Client: A tyrosine at the end of a strand marks the site on this target, a secreted protein, and I have a 76-residue minibinder for it.

Target: MIRPLALVALALPLLAAKSDPFAGLVAQPPVDCISLSNNDGPSVIDGQTILYRRGAGRVWRTGPVGACPSLAPLTTLVVEVYGGQLCRNDRFRVITPGMSIPSAYCRFDRFTPYVKAAK

Starting binder: GDDDDDDGHRIVVDVNLLVPDEDDGKDKPVIIRFEAPPKAIDSDDDDSLTPKIAAGKVSKKAIKKYKKRVKKALRQ

How do they fit together?

Consultant: All structures and effects on binding here are predictions from a model's assessment of the interface, not measurements. The binder's first strand pairs with the target's backbone at Leu77, Val79 and Val81, next to that tyrosine, Tyr82. Its second strand reaches the target's Leu36 to Gly41 stretch. Each candidate is compared with the baseline, the best binder so far.

Client: Take I31V/A55L/L74I. In the binder, second-strand Ile31 rests on target Gly41, third-strand Ala55 grazes target Asp40, and second-helix Leu74 meets target Val78.

Consultant: It ranks about level, so the baseline stays. Val31 only brushes target Asp40 to Pro42, while Leu55 and Ile74 keep the earlier contacts. These hydrophobic swaps seem tolerated as a set.

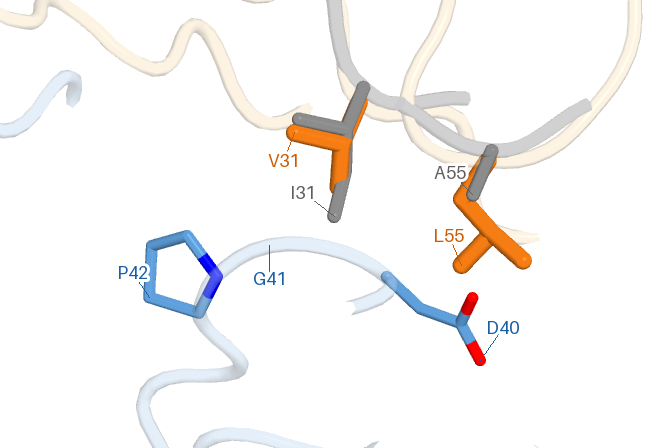
I31V and A55L beside target Asp40, Gly41 and Pro42, with old side chains gray, new ones orange and target residues blue. Only one of the repeated predictions is pictured each time, with dashes for its possible hydrogen bonds; the text follows the consensus of the predictions, so the two can differ.

Client: What about D6E? Asp6, in the binder's opening loop, has no lasting target contact.

Consultant: The ranking is essentially unchanged. Glu6 finds no partner either, so lengthening this acid probably matters little.

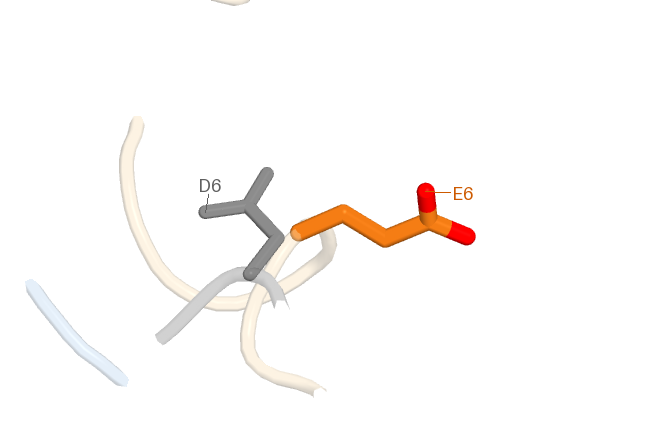
D6E, with no target residue near enough to draw.

Client: And R33N? Second-strand Arg33 hydrogen-bonds to the target's Asn39 and Leu36 backbone.

Consultant: That candidate ranks lower. Asn33 loses those bonds and merely skims target Asp40 and Gly41. Asparagine can donate hydrogen bonds, but is probably too short to reach.

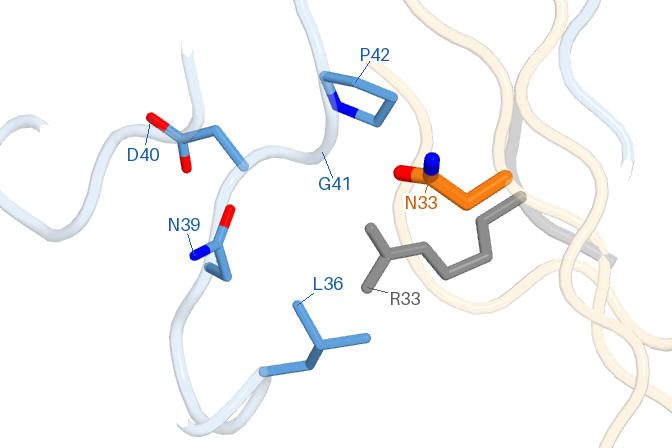
R33N near target Leu36, Asn39, Asp40 and Gly41.

Client: Consider D7E/A54E/A55K. Loop residue Asp7 bonds backbone to backbone with target Gly83. On the third strand, Ala54 grazes target Asp40 and Gly41, and Ala55 grazes Asp40.

Consultant: It ranks far lower, and the binder cannot be placed reliably. Repulsion between Glu54 and target Asp40 is plausible, but that edit isn't isolated.

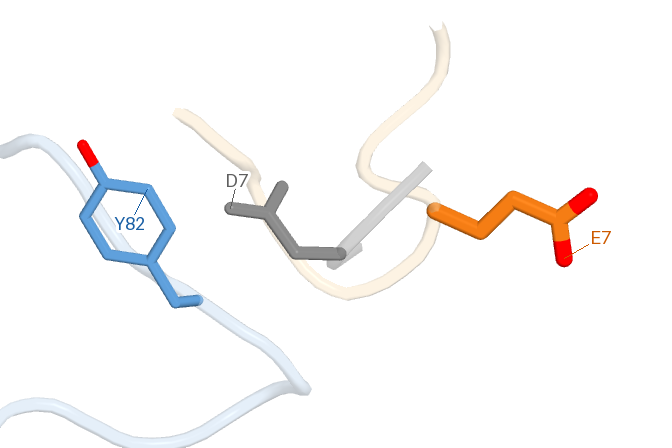
D7E near target Tyr82, with the variant superimposed on the earlier pose.

Client: How does V15S fare? First-strand Val15 lightly touches target Thr76.

Consultant: Far lower, with no dependable binding arrangement predicted. So faint a contact doesn't explain that. Valine favors strands and buries well, so serine may undermine the binder's own fold.

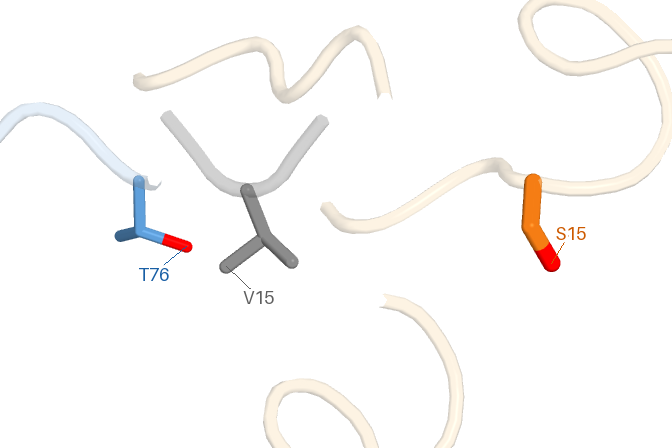
V15S near target Thr76, with the variant superimposed on the earlier pose.

Client: What of D7N, where the binder's backbone bonds to target Gly83?

Consultant: It ranks about the same. Asn7 only brushes target Tyr82 and Gly83, suggesting that both the bond and the charge are dispensable.

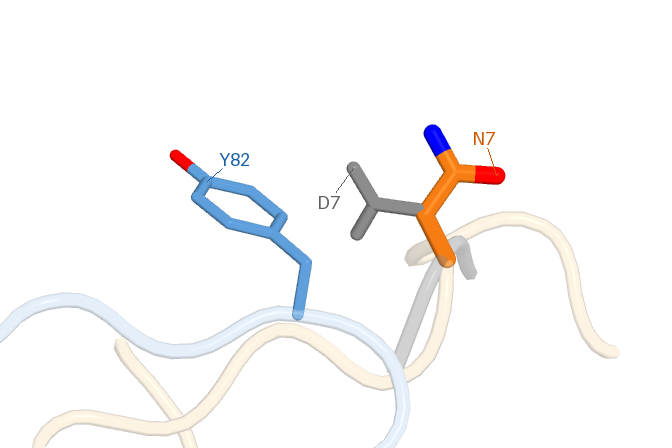
D7N beside target Tyr82.

Client: And R10K? Arg10, on the first strand, pairs with the backbone of target Val81.

Consultant: The candidate holds level. Lys10 keeps the pairing, as expected for a bond that doesn't use the side chain.

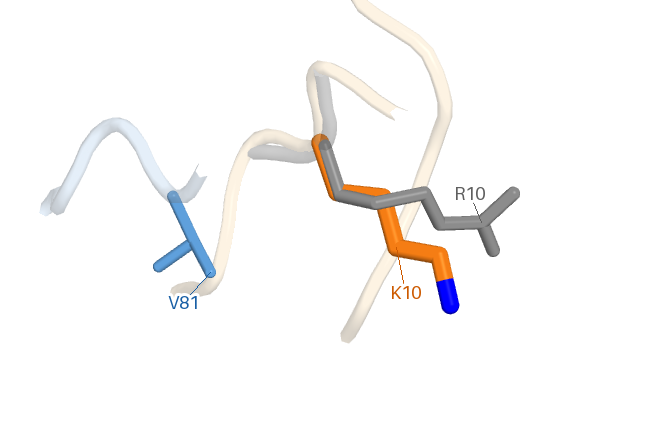
R10K opposite target Val81.

Client: Take V12I/D14W/A55N. First-strand Val12 bonds to the target's Val79 backbone and leans on its Val81. Asp14 bonds to the target's Leu77 backbone and leans on its Pro42. Ala55 grazes target Asp40.

Consultant: This ranks far lower. Ile12 keeps its contacts, Asn55 has no steady ones, and Trp14 adds target Leu36, Gly41, Tyr52 and Val79. Yet binder His9 loses its bond to target Tyr82, and binder Ile11 leaves target Glu80. The bulky tryptophan may shift the strand, though the edits can't be separated.

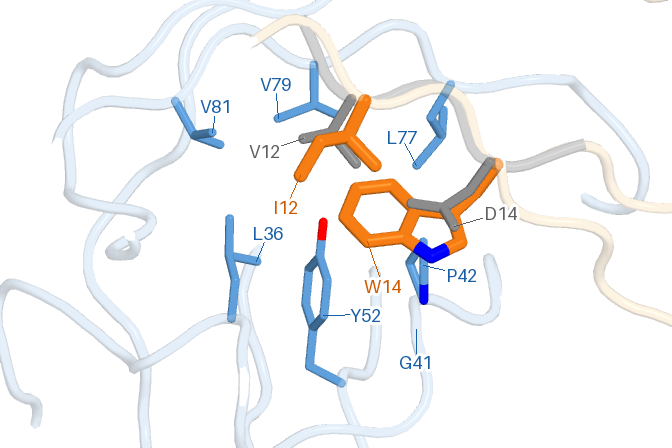
D14W and V12I among target Leu36, Pro42, Tyr52, Val79 and Val81.

Client: Does D7H matter, given Asp7's backbone bond to target Gly83?

Consultant: The ranking hardly moves. His7 has no lasting target contact, again suggesting this loop position contributes little.

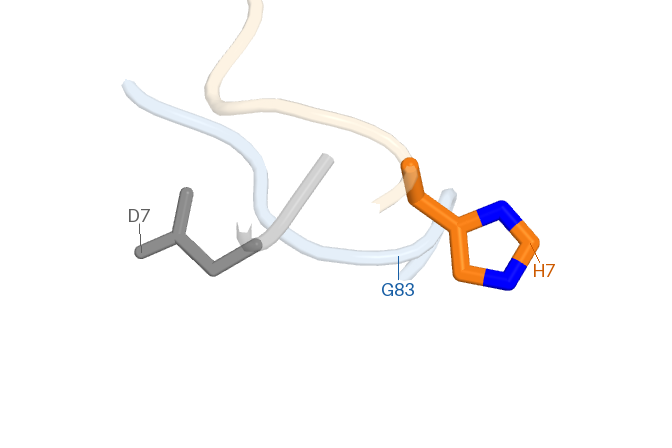
D7H near target Gly83, with the old binder superimposed on the new pose.

Client: What about A54L? Third-strand Ala54 just reaches target Asp40 and Gly41.

Consultant: It ranks higher, and A54L enters the baseline. Leu54 settles against target Asp40. A longer nonpolar side chain probably fills space that alanine leaves open, without bringing a negative charge near the aspartate.

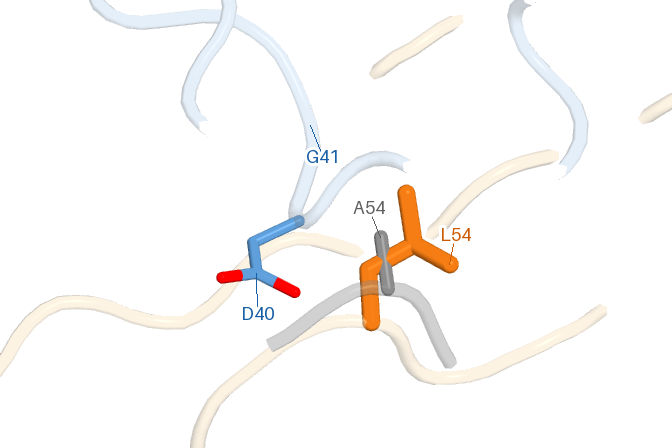
A54L beside target Asp40 and Gly41.

Client: Consider D7K/G8N/L17Y. Asp7 now brushes target Tyr82 and Gly83, neighboring Gly8 bonds to the Gly83 backbone, and first-strand Leu17 grazes target Leu74.

Consultant: It ranks alongside the baseline and isn't kept. Lys7 has no steady partner, Asn8 retains the bond while resting on target Gly83, and Tyr17 remains marginal. These side chains appear peripheral.

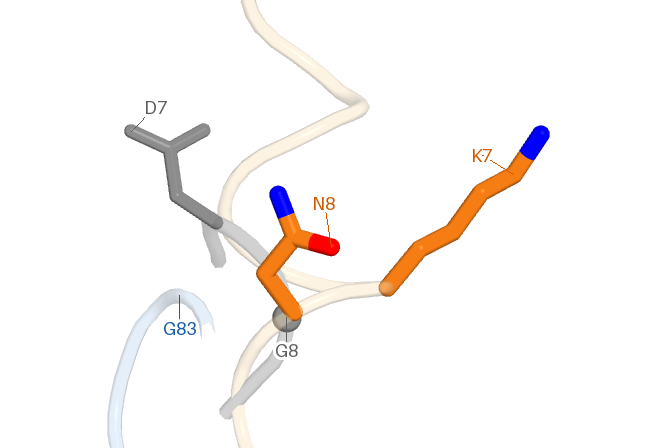
G8N and D7K near target Gly83.

Client: And P51V/A55K/Y66Q? Pro51 and Ala55 lie on the third strand and Tyr66 on the second helix, none in steady contact with the target.

Consultant: This candidate ranks higher and becomes the baseline. The new residues make no steady contact either, but binder Arg69 gains hydrogen bonds to target Thr76 and the backbone of Thr96 and Met99. Replacing a strand proline or a bulky helix residue may reposition the helix, though no single edit can take credit.

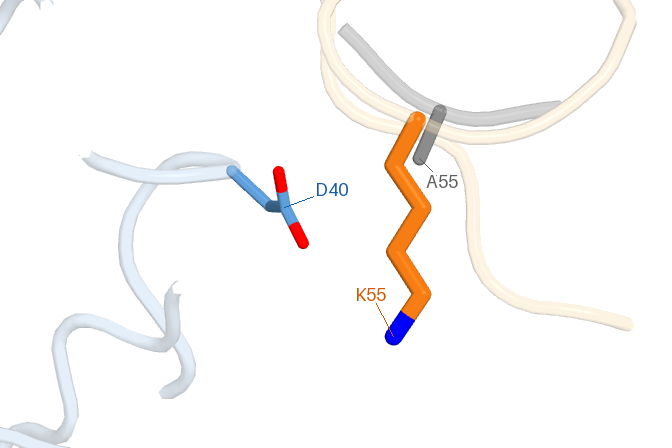
A55K near target Asp40.

Client: Take D7S/R10K/R33K. Asp7 now rests on target Tyr82 and bonds to Gly83, Arg10 pairs with target Val81, and Arg33 lies against target Leu36, bonding to its backbone.

Consultant: It ranks lower. Ser7 disengages, Lys10 keeps its pairing, and Lys33 switches to the backbone of target Ser37 and Asp40. Binder Lys52 and Leu54 also pick up target Asn39. Since positions 7 and 10 tolerate earlier edits, losing arginine's hold on Leu36 is the likeliest cause.

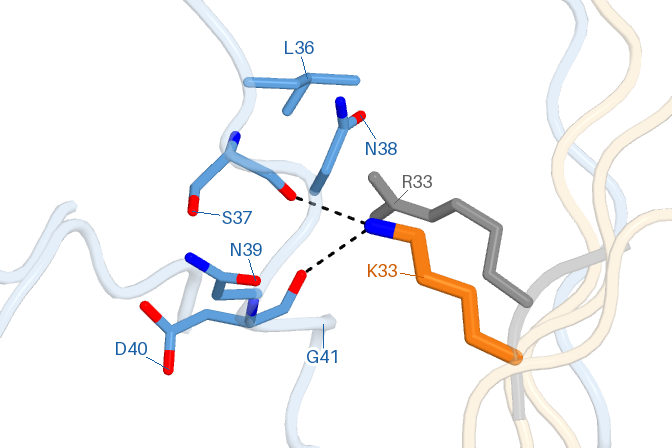
R33K beside the target stretch from Leu36 to Gly41.

Client: What of R10M/D14G/Q76K? Arg10 pairs with target Val81, Asp14 meets target Pro42 and Leu77, and the binder's terminal Gln76 rests on target Ile101 and Pro102.

Consultant: The ranking is lower. Both backbone pairings survive, but Gly14 leaves Pro42, Lys76 disengages, and binder Lys72 leaves target Ser100. Gains at target Ser43, Thr75 and Thr76 apparently don't compensate. Glycine may loosen the strand, or the lost terminal packing may matter.

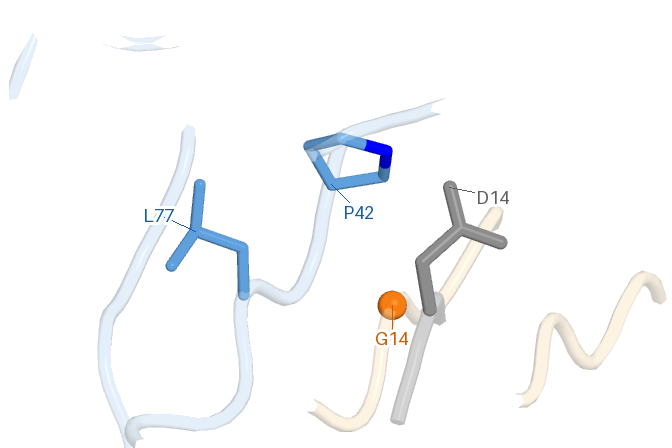
D14G near target Pro42 and Leu77.

Client: And R33L alone, replacing the arginine that holds target Leu36?

Consultant: It ranks lower. Leu33 has no lasting contact. Binder Leu74 gains target Val78, but binder Arg69 and Lys72 lose target Thr76 and Ser100, respectively. A hydrophobic side chain seems unable to replace arginine's reach and hydrogen bonding.

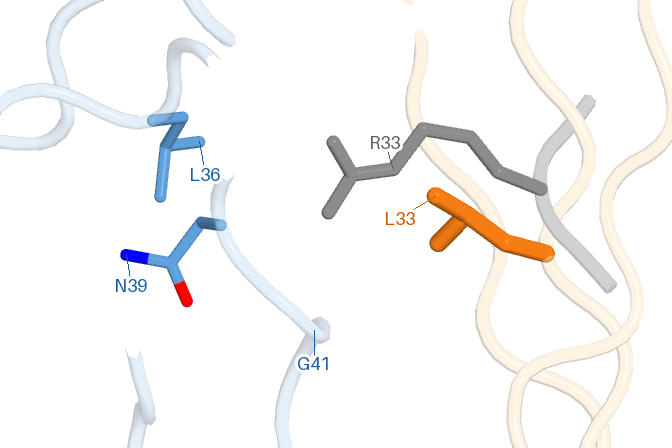
R33L near target Leu36, Asn39 and Gly41.

Client: How about T50K? Third-strand Thr50 has no regular partner on the target.

Consultant: There is no real change in rank, so the baseline stands. Lys50 also lacks a partner, and its charge probably sits too far away to count.

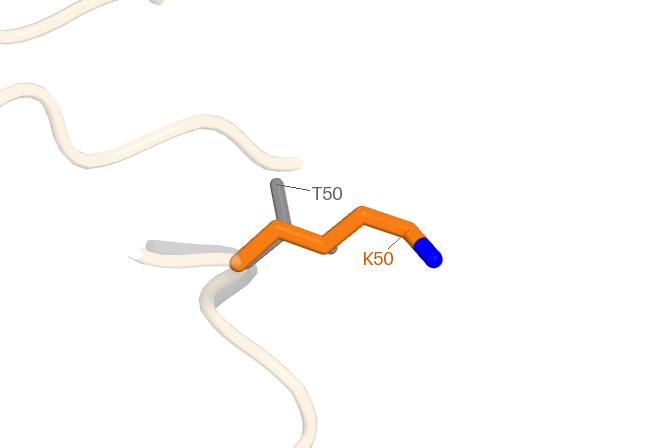
T50K, with no target residue within drawing range.

Client: What happens with L54A, where Leu54 lies against target Asp40?

Consultant: The reversal ranks lower. Ala54 only grazes Asp40. Single edits in both directions now support the inference that leucine's packing helps.

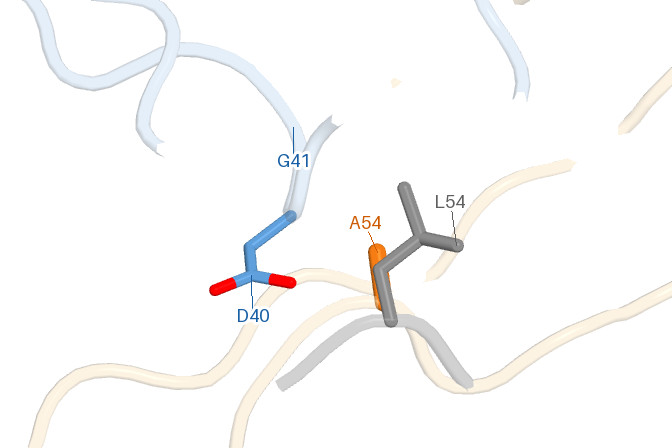
L54A beside target Asp40 and Gly41.

Client: Consider H9R/D14I/A73I. First-strand His9 rests on target Glu80 and Tyr82, hydrogen-bonding to the latter. Asp14 meets target Pro42 and Leu77, and second-helix Ala73 touches target Ser100 and Pro102.

Consultant: That ranks far lower. Arg9 trades the Tyr82 bond for a salt bridge with Glu80, but approaches the target's like-charged Arg91. Ile14 adds packing against Leu77, and Ile73 moves to target Ile95. Despite new bonds around target Asp40, binder Arg33 loses its bond to target Leu36, and binder Arg69 those to target Thr96 and Met99. Added bulk may displace the binder, though the responsible edit is uncertain.

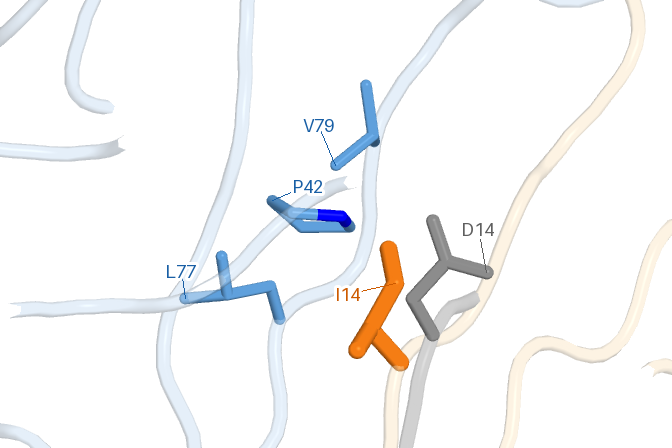
D14I among target Pro42, Leu77 and Val79.

Client: And V12F/R33E/L54T? Val12 touches target Leu36 and Val81 and pairs with Val79, Arg33 holds target Leu36, and Leu54 covers target Asp40.

Consultant: It ranks lower. Phe12 keeps its contacts, Glu33 only skims target Gly41 and Pro42, and Thr54 loses Asp40. The earlier single edits point toward positions 33 and 54, leaving phenylalanine's effect unknown.

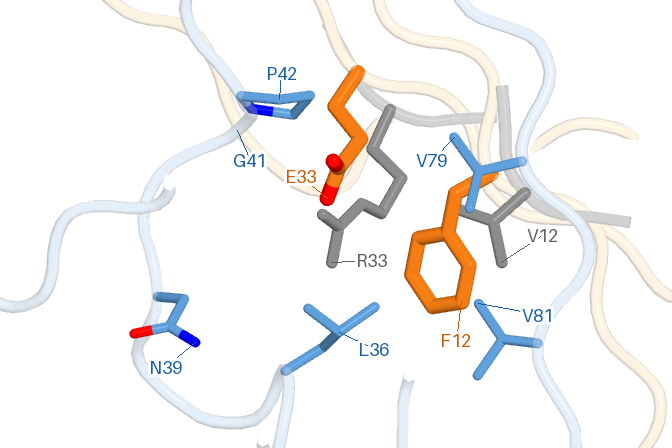
V12F and R33E near target Leu36, Gly41, Pro42, Val79 and Val81.

Client: Which design is best overall?

Consultant: The one carrying P51V/A54L/A55K/Y66Q. It ranks far higher than the start, with a confidently predicted interface.

Its sequence: GDDDDDDGHRIVVDVNLLVPDEDDGKDKPVIIRFEAPPKAIDSDDDDSLTVKILKGKVSKKAIKKQKKRVKKALRQ

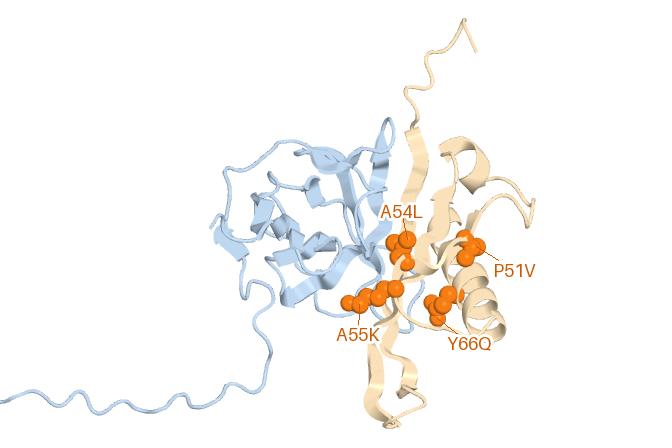
The final complex, with the target pale blue, the binder pale orange and side chains differing from the start as orange spheres.

Client: So what does this target want from a binder?

Consultant: The predictions favor a strand paired with the target's backbone from Leu77 to Val81. Along it, binder His9 meets target Tyr82, hydrophobic Ile11, Val12 and Val13 supply packing, and Asn16 and Leu18 meet target Leu74. They favor keeping binder Val15, perhaps for the fold, and Asp14, although its replacements all come with other edits.

Beside that strand, they favor a long hydrogen-bond donor, binder Arg33, at target Leu36, and a sizable nonpolar residue, binder Leu54, at target Asp40. On the helix side, binder Arg69 bonds to target Thr76, Thr96 and Met99, while binder Lys72, small Ala73 and Gln76 cover the target's Ser100 to Pro102 loop.

Binder positions 6, 7, 10 and 50 look permissive. The predictions argue against replacing Arg33, shrinking Leu54 or putting serine at 15, and more tentatively against an acid at 54 or either bulk or glycine at 14. Extra local contacts are not favored when they cost established ones elsewhere.